Interviewer: A tyrosine sits on a loop of our target, among small nonpolar residues and not far from several arginines. The target is a TIGR02452 family protein from Eubacteriales, or possibly one domain of it.

Its sequence is: MRNQNVDMLLDTLQILKQGQYEVNGKTVKLKLSAAEMRKAQVLLPDDVYFICRDADFEGTHKLGRCGFDCTNEDTFVATQYEDKILASLQKNPEKPVLVLNFANPVNPGGGVRIGARAQEEDLCRKSSLLLSLEGKQAMKYYEYNRKQNVYNSSDAMIFSPQVEVIRDKNGNLLDETMIAAVLTCAAPIVRTGEHCMEPEKYRNMVRQRIEGMLKCAAYFGYRYLVLGAWGCGVFGNDARIMSDLFFEVLREMDYHGFDEKDLFDRIHFAVLDRSEEQKKFKEFYRNFGAEHYYQEAEEA

The starting design, an 84-residue minibinder, is: MKKEEYEKLLKFVAKQVIKKLKKKGLVKTKKAQKEIIKNTAYYAITKEVNPSLSKEEIEYIVDDIVFIFEIYFDFEKGELIENQ

The predicted pose of the binder on its target:
Amino acid sequence: MRNQNVDMLLDTLQILKQGQYEVNGKTVKLKLSAAEMRKAQVLLPDDVYFICRDADFEGTHKLGRCGFDCTNEDTFVATQYEDKILASLQKNPEKPVLVLNFANPVNPGGGVRIGARAQEEDLCRKSSLLLSLEGKQAMKYYEYNRKQNVYNSSDAMIFSPQVEVIRDKNGNLLDETMIAAVLTCAAPIVRTGEHCMEPEKYRNMVRQRIEGMLKCAAYFGYRYLVLGAWGCGVFGNDARIMSDLFFEVLREMDYHGFDEKDLFDRIHFAVLDRSEEQKKFKEFYRNFGAEHYYQEAEEA
Amino acid sequence: MKKEEYEKLLKFVAKQVIKKLKKKGLVKTKKAQKEIIKNTAYYAITKEVNPSLSKEEIEYIVDDIVFIFEIYFDFEKGELIENQ
């Protein structure tokens, strides 16, 4: 089975091993060492709950608002856009853009090694992410989730603080690499019908997990987030439900008395939707298009 | 199991499962599809990759492979699910 996605992954992994690549007659050296690329911190559910409920947090109230955007682009295109905004405002930012990985709960990189095309696989083909997910530090995330109903997964997360992006939207090597942080979190797998079927329990489970990812992002000091239609692809979660749950959690945000406008500077929903109807994109755009977040409450 | 061995195993299983599904005219039940994947993976591990693995280790690997195909493979079309 020859697959261009598998070939791209293998080429990416070879580049990461070599620490450099050639593009347009120029040598591009990677910014991260292999040790830095392999860093991962697992947050088991009790760690997430401690962060959300008990951990100290030093924040400041802001008089502005969080900038929202929703675009029909892949994750790293949106990340590059946000990275440019961040760099334009801060010479040496303490934290890069934080990117949500729409993760498989038990398989690092999901189906990347068989050429699957979902968001996690795309991130792994275009960056150092797979080294972090396959490292020893990440193993307990997958071990924990295997002991759960894997179709619900859990509130556990992997935090990859340094991920080097090397490819553009078409898979071509970049002239200059980009550093992001990645938060790995699995949505329920609803397509197979083996997840929690009771609708309100399902909504509460998803709501709690979204709250966990956002509060953990804030706790670790990330103010620029790239999110998306988490679990709405091959996992089959309904885009309207997921968009509305993200909207609810953000509008009701209270972390040590701080709301989303205090906690974040920009939140960008990257929702790649190649379908003719673009229903998935439109459901997220309705809540998170540039002017829509602050106006949608009037229509409810 | 080494990462290189696992990669070769996944490629072999994918190739054989697709071949068997085409030969049988796309098996229609999820149970039958899972059985084909399971049997193919057991064969590949025991005969081709590493027959010294314990039964528990083999079952663990086989369960992972079954899960990967369950999530990412469209058995009605006999191909990987397209990202939309």

How should we read what follows?

Designer: Every structure and every effect on binding is computed, not measured. Each trial is compared with the parent, meaning the best design so far.

Interviewer: If we swap in K3Y+F67V, does the binder hold onto the target any differently?

Designer: Yes, it is predicted to lose much of its hold, and no reliable pose emerges. In the parent, the binder's Lys3 forms a salt bridge with the target's Glu134, while Phe67, on the third helix, nestles among the target's Pro105, Val106, Val150, Tyr151 and Ile189. Valine probably underfills that hydrophobic pocket, but the charge pair goes too, so the blame can't be assigned.

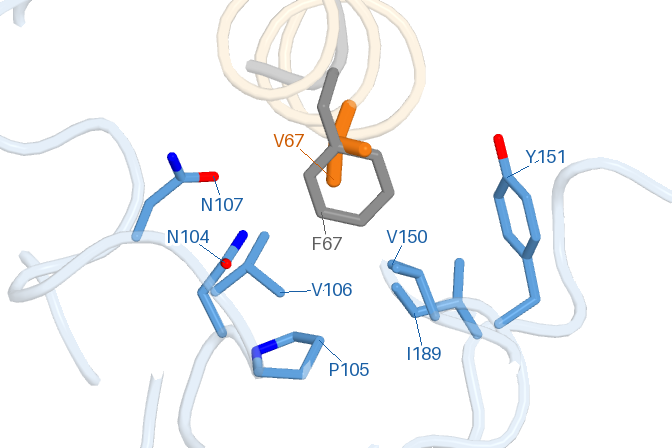
F67V near the target's Pro105, Val106 and Tyr151, with the old side chain gray, the new one orange and target residues blue. Dashes in these pictures mark polar contacts in a single prediction; the text follows the consensus of the predictions, so the two can differ.

Interviewer: Does N39L+D64N+N83Y gain or lose affinity?

Designer: Neither; predicted affinity is roughly conserved. The binder's Asn64 trades a salt bridge to the target's Arg146 for a hydrogen bond, suggesting the charge is dispensable. Tyr83, in the binder's tail, still hydrogen-bonds to the target's Arg117 backbone and now also reaches Ala118's backbone and Val234. Position 39 stays out of contact.

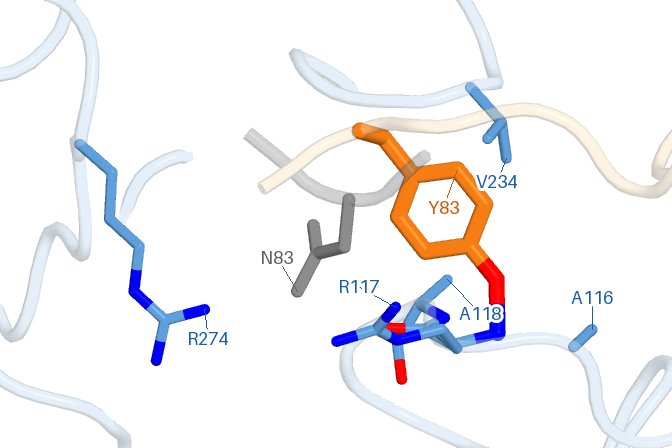
N83Y beside the target's Arg117, Ala118 and Val234.

Interviewer: Does Y60N+Q84I retain less affinity than the parent?

Designer: Yes, far less is predicted, and the binder can't be placed with confidence. Its Tyr60 lies against the target's Arg146 and hydrogen-bonds to it, whereas its terminal Gln84 only grazes the target. Losing an aromatic face against arginine seems the likelier cause, though neither mutation appears alone.

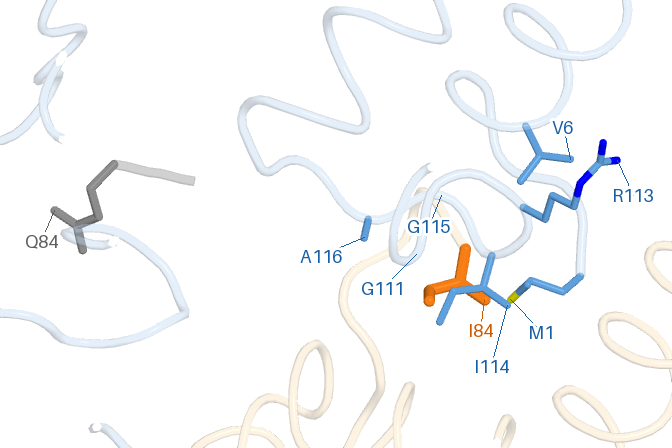
Q84I, with the variant laid onto the earlier design's pose, near the target's Arg113, Ile114 and Gly115.

Interviewer: What is the expected affinity change for I68L+Y72V+N83T?

Designer: None to speak of. The binder's Tyr72 hydrogen-bonds to the target's Asn104 and Glu121 and covers Gly110 and Gly111, while valine there touches only Ala116. Leu68, however, takes over the glycines, which may compensate. Thr83 behaves much like the asparagine it replaces.

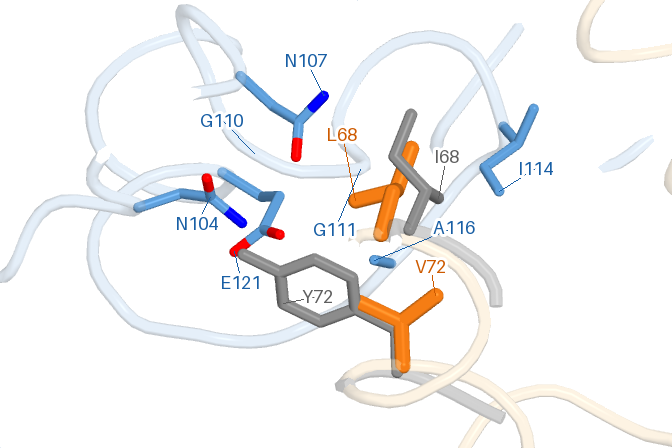
Y72V and I68L near the target's Asn104, Gly110, Gly111 and Glu121.

Interviewer: Suppose L10D+I68V were present. Would this become a poorer binder?

Designer: No, it is modelled as about as good as before. Position 10, on the binder's first helix, moves from the target's Ile114 to Arg113, a reasonable neighbour for aspartate. Val68 keeps the contacts with the target's Asn107 and Ile114, and the binder's Ala14 and Phe69 now reach Ile114 too, perhaps covering for the leucine.

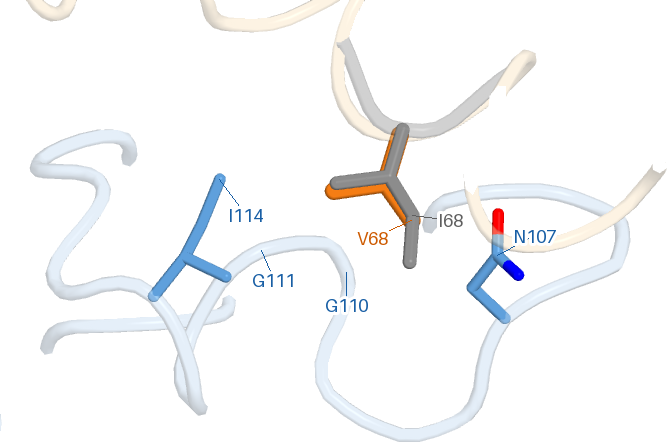
I68V beside the target's Asn107 and Ile114.

Interviewer: With N39L+V49I+D64N, does the hold change?

Designer: Yes, it is predicted to hold on better, and this becomes the parent. The binder's Asn64 hydrogen-bonds to the target's Arg146 and adds a backbone hydrogen bond with Asn107. Leu39 and Ile49, on the second helix, make no lasting target contact. N39L and D64N were neutral alongside N83Y, so V49I may help through the binder's own packing, but it isn't isolated.

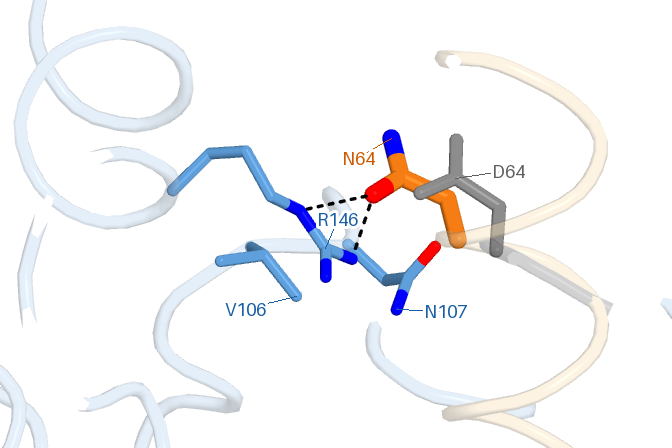
D64N near the target's Asn107 and Arg146.

Interviewer: Is affinity gained or lost with V13I+I65L+N83Y?

Designer: It is lost, by the prediction. The binder's Tyr83 rests on the target's Arg117 and Ala118 but lacks the asparagine's hydrogen bond. Positions 13 and 65 are off the interface, yet the binder's Lys3 and Leu10 stop packing against the target's Glu134 and Ile114. The first helix may have shifted.

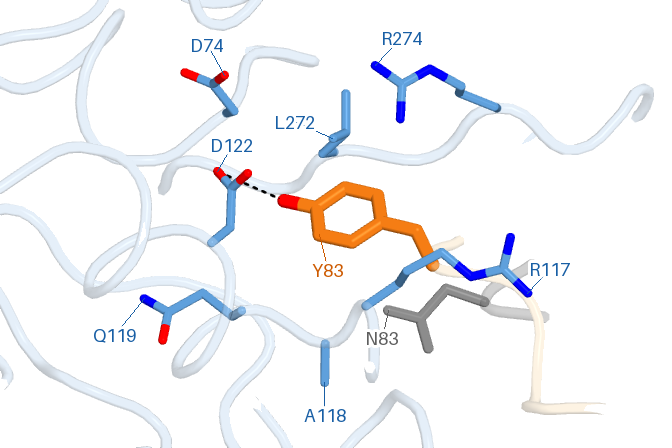
N83Y near the target's Arg117, Ala118 and Arg274.

Interviewer: Does A14Q+N83Y retain less affinity?

Designer: No, it is predicted to hold more, and both mutations join the parent. This time Tyr83 leaves the target's Arg117 backbone to lie on Gly233 and Val234, a surface suited to a flat ring. The binder's Ile71 also gains Val234, and Gln84 gains the target's Arg274. Gln14 just brushes the target's Ile114. Since N83Y has now accompanied three different outcomes, its effect seems to depend on context.

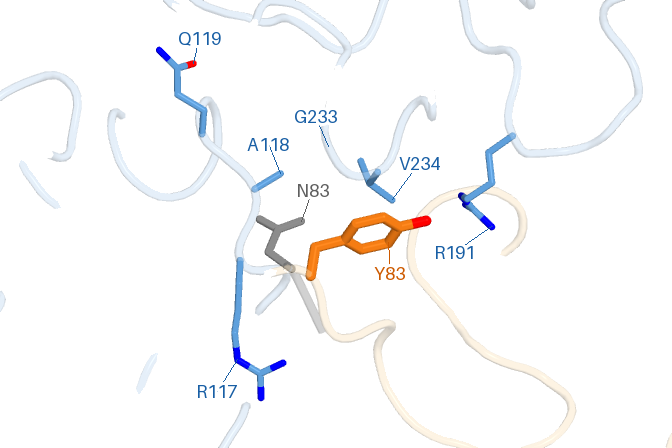
N83Y beside the target's Gly233 and Val234.

Interviewer: What change should we expect from E70T+I71T+L80Y?

Designer: A large predicted decrease. The binder's Glu70 hydrogen-bonds to the target's Tyr151, and Ile71 fits against Ile189, Val234 and Phe235. The threonines keep only backbone hydrogen bonds with the target's Arg191, presumably being too short and polar to fill that space. In the tail, Tyr80 gives up the target's Gly115 and bonds to the Ile114 backbone, which doesn't rescue the design.

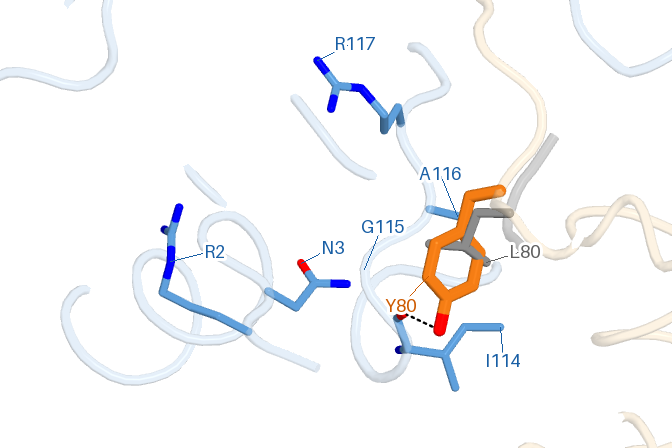
L80Y near the target's Ile114 and Gly115.

Interviewer: Would I45V+I65L make it a poorer binder?

Designer: Yes, a poorer one in the model. Neither position steadily touches the target, so the contacts don't explain it. I65L has now appeared in two losses, hinting that the binder's internal packing prefers isoleucine there.

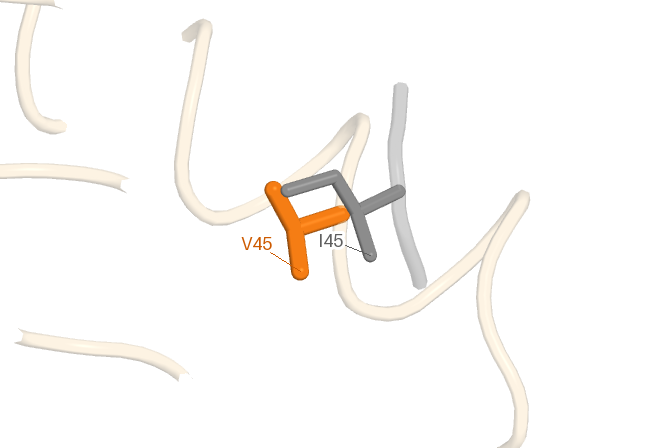
I45V, with no target residue close enough to draw.

Interviewer: If we swap in Q33E+I45V, is the hold any different?

Designer: Yes, the predicted hold weakens. Both positions are on the binder's second helix, and the interface offers no explanation. I45V recurs, and dropping a methyl group could loosen the fold, but that is inference.

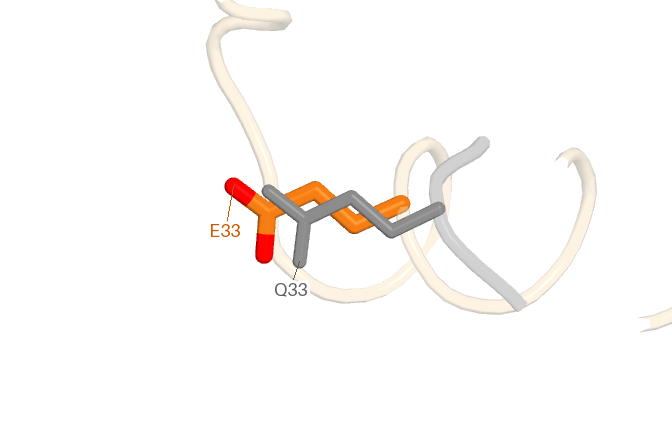
Q33E, with no target residue near enough to show.

Interviewer: Does K11E+Q33E gain or lose?

Designer: It loses computed affinity. Neither residue engages the target, but both make the binder more negative. Nearby, the binder's Tyr6 and Leu10 come off the target's Arg113, and Glu7 approaches the like-charged Glu134, although Lys3 regains its salt bridge there. The first helix may sit less comfortably.

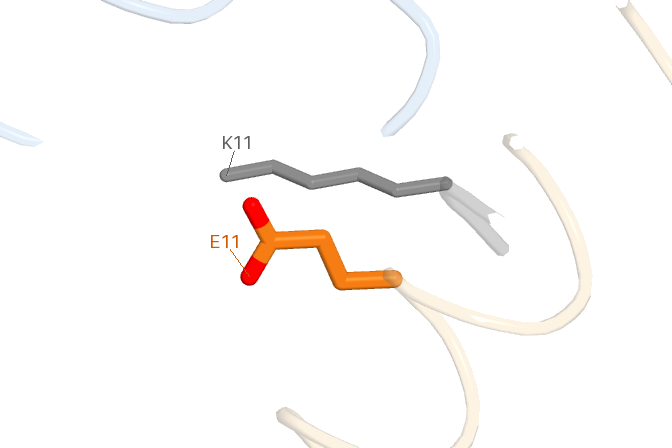
K11E, with no target residue within drawing range.

Interviewer: Does K3Q+Y83V retain less than the parent?

Designer: No, it is predicted to retain about the same. The binder's Gln3 hydrogen-bonds to the target's Glu134, so lysine looks optional. Val83 moves from the target's Gly233 and Val234 to Ala118, while Gln84 pairs backbone to backbone with the target's Arg274. The tail seems to have several workable arrangements.

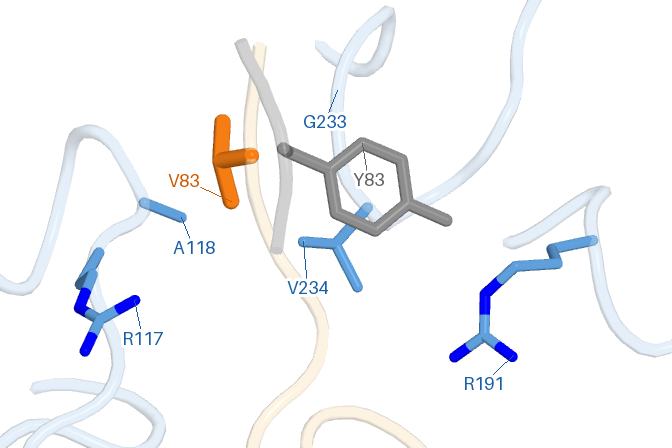
Y83V near the target's Ala118, Gly233 and Val234.

Interviewer: What is the expected change for K30D+D63M+F67W?

Designer: A large decrease, with no dependable pose. In the parent, Lys30 hydrogen-bonds to the target's Thr192 backbone, and Asp63 only skims Arg146. Tryptophan may be too bulky for Phe67's pocket. Both a smaller and a larger residue there accompany a collapse, though always with other mutations.

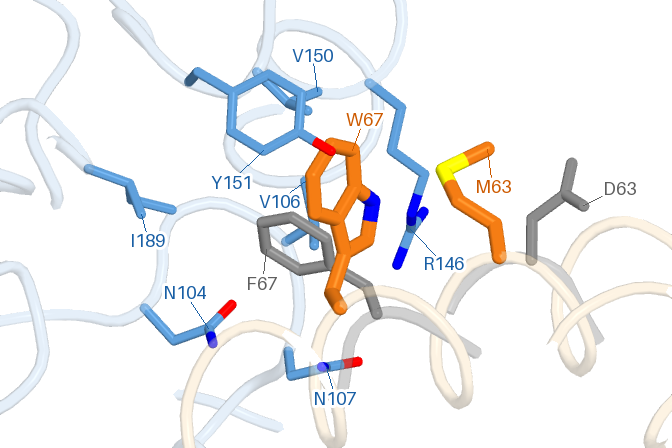
F67W and D63M near the target's Val106, Arg146 and Tyr151.

Interviewer: Suppose Y72R+I81V+Q84M were present. Would binding be poorer?

Designer: Yes, much poorer by prediction, and the placement is again uncertain. Valine was tolerated at the binder's position 72, so losing the ring is probably not the whole story; a long, charged arginine may fit badly against the target's Gly110 and Gly111. Ile81 hardly touches the target, but Gln84 contacts its Arg274 and Ser275, and both trials replacing that glutamine fare badly.

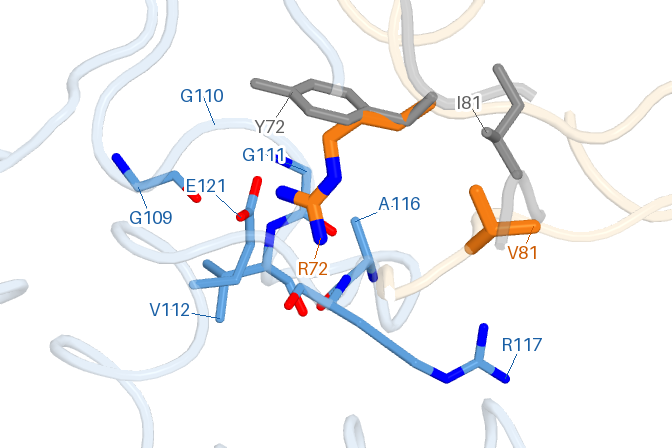
Y72R and I81V, with the variant laid onto the earlier design's pose, near the target's Gly110, Gly111, Arg117 and Glu121.

Interviewer: With K11E+E35Q, does it hold on any differently?

Designer: Not really; the predicted hold is as before. Neither position contacts the target. The binder's Gln14 gains a hydrogen bond to the target's Ile114 backbone, while Ile71 loses Val234. K11E is tolerated here, so Q33E or the combined negative charge may explain the earlier loss.

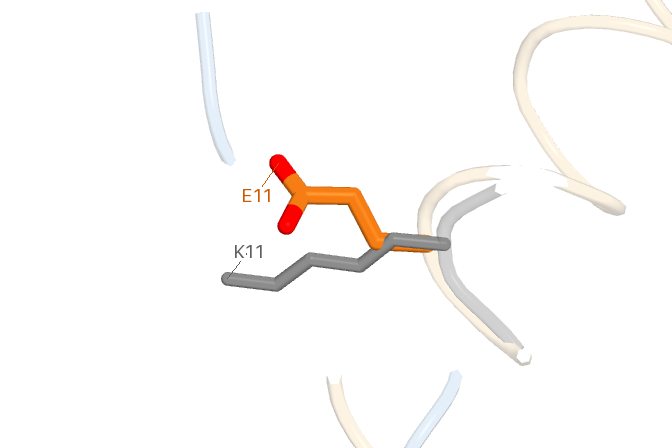
K11E, with no target residue close enough to appear.

Interviewer: Which design comes out best overall?

Designer: The one carrying A14Q+N39L+V49I+D64N+N83Y. Its predicted binding is far better than the start's, and its interface is modelled with confidence.

Its sequence is: MKKEEYEKLLKFVQKQVIKKLKKKGLVKTKKAQKEIIKLTAYYAITKEINPSLSKEEIEYIVDNIVFIFEIYFDFEKGELIEYQ

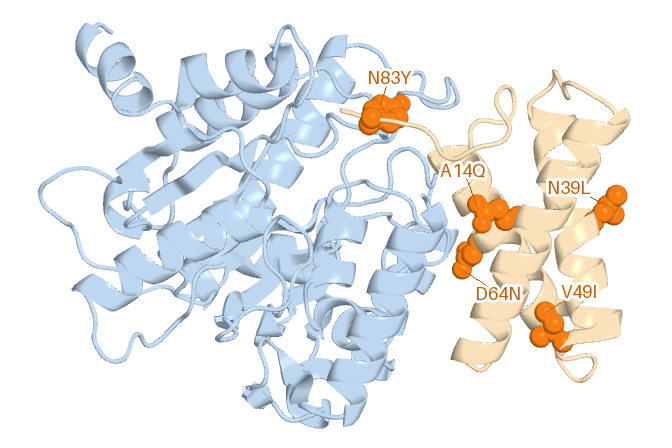
The whole final complex, with the target pale blue, the binder pale orange and the side chains that differ from the start as orange spheres.

Interviewer: So what does this target want from a binder?

Designer: The predictions favor an interface built on the third helix: phenylalanine at 67 in the pocket by the target's Val106 and Tyr151, Glu70 bonding to Tyr151, and a hydrophobe like Ile71 against Ile189 and Phe235. They favor Tyr60 and a hydrogen-bonding residue at 64 facing the target's Arg146. Position 68 accepts several aliphatic side chains, and 72 takes tyrosine, or valine alongside Leu68. Around that core, the first helix meets the target's Arg113, Ile114 and Glu134, and the tail tolerates variety at 83 but seems to prefer Gln84.

They disfavor designs that resize Phe67, shorten Tyr60, put threonines at 70 and 71 or place arginine at 72. Away from the interface, I45V, I65L and Q33E appear only in losses. Because every mutation comes with others, these preferences remain inferences.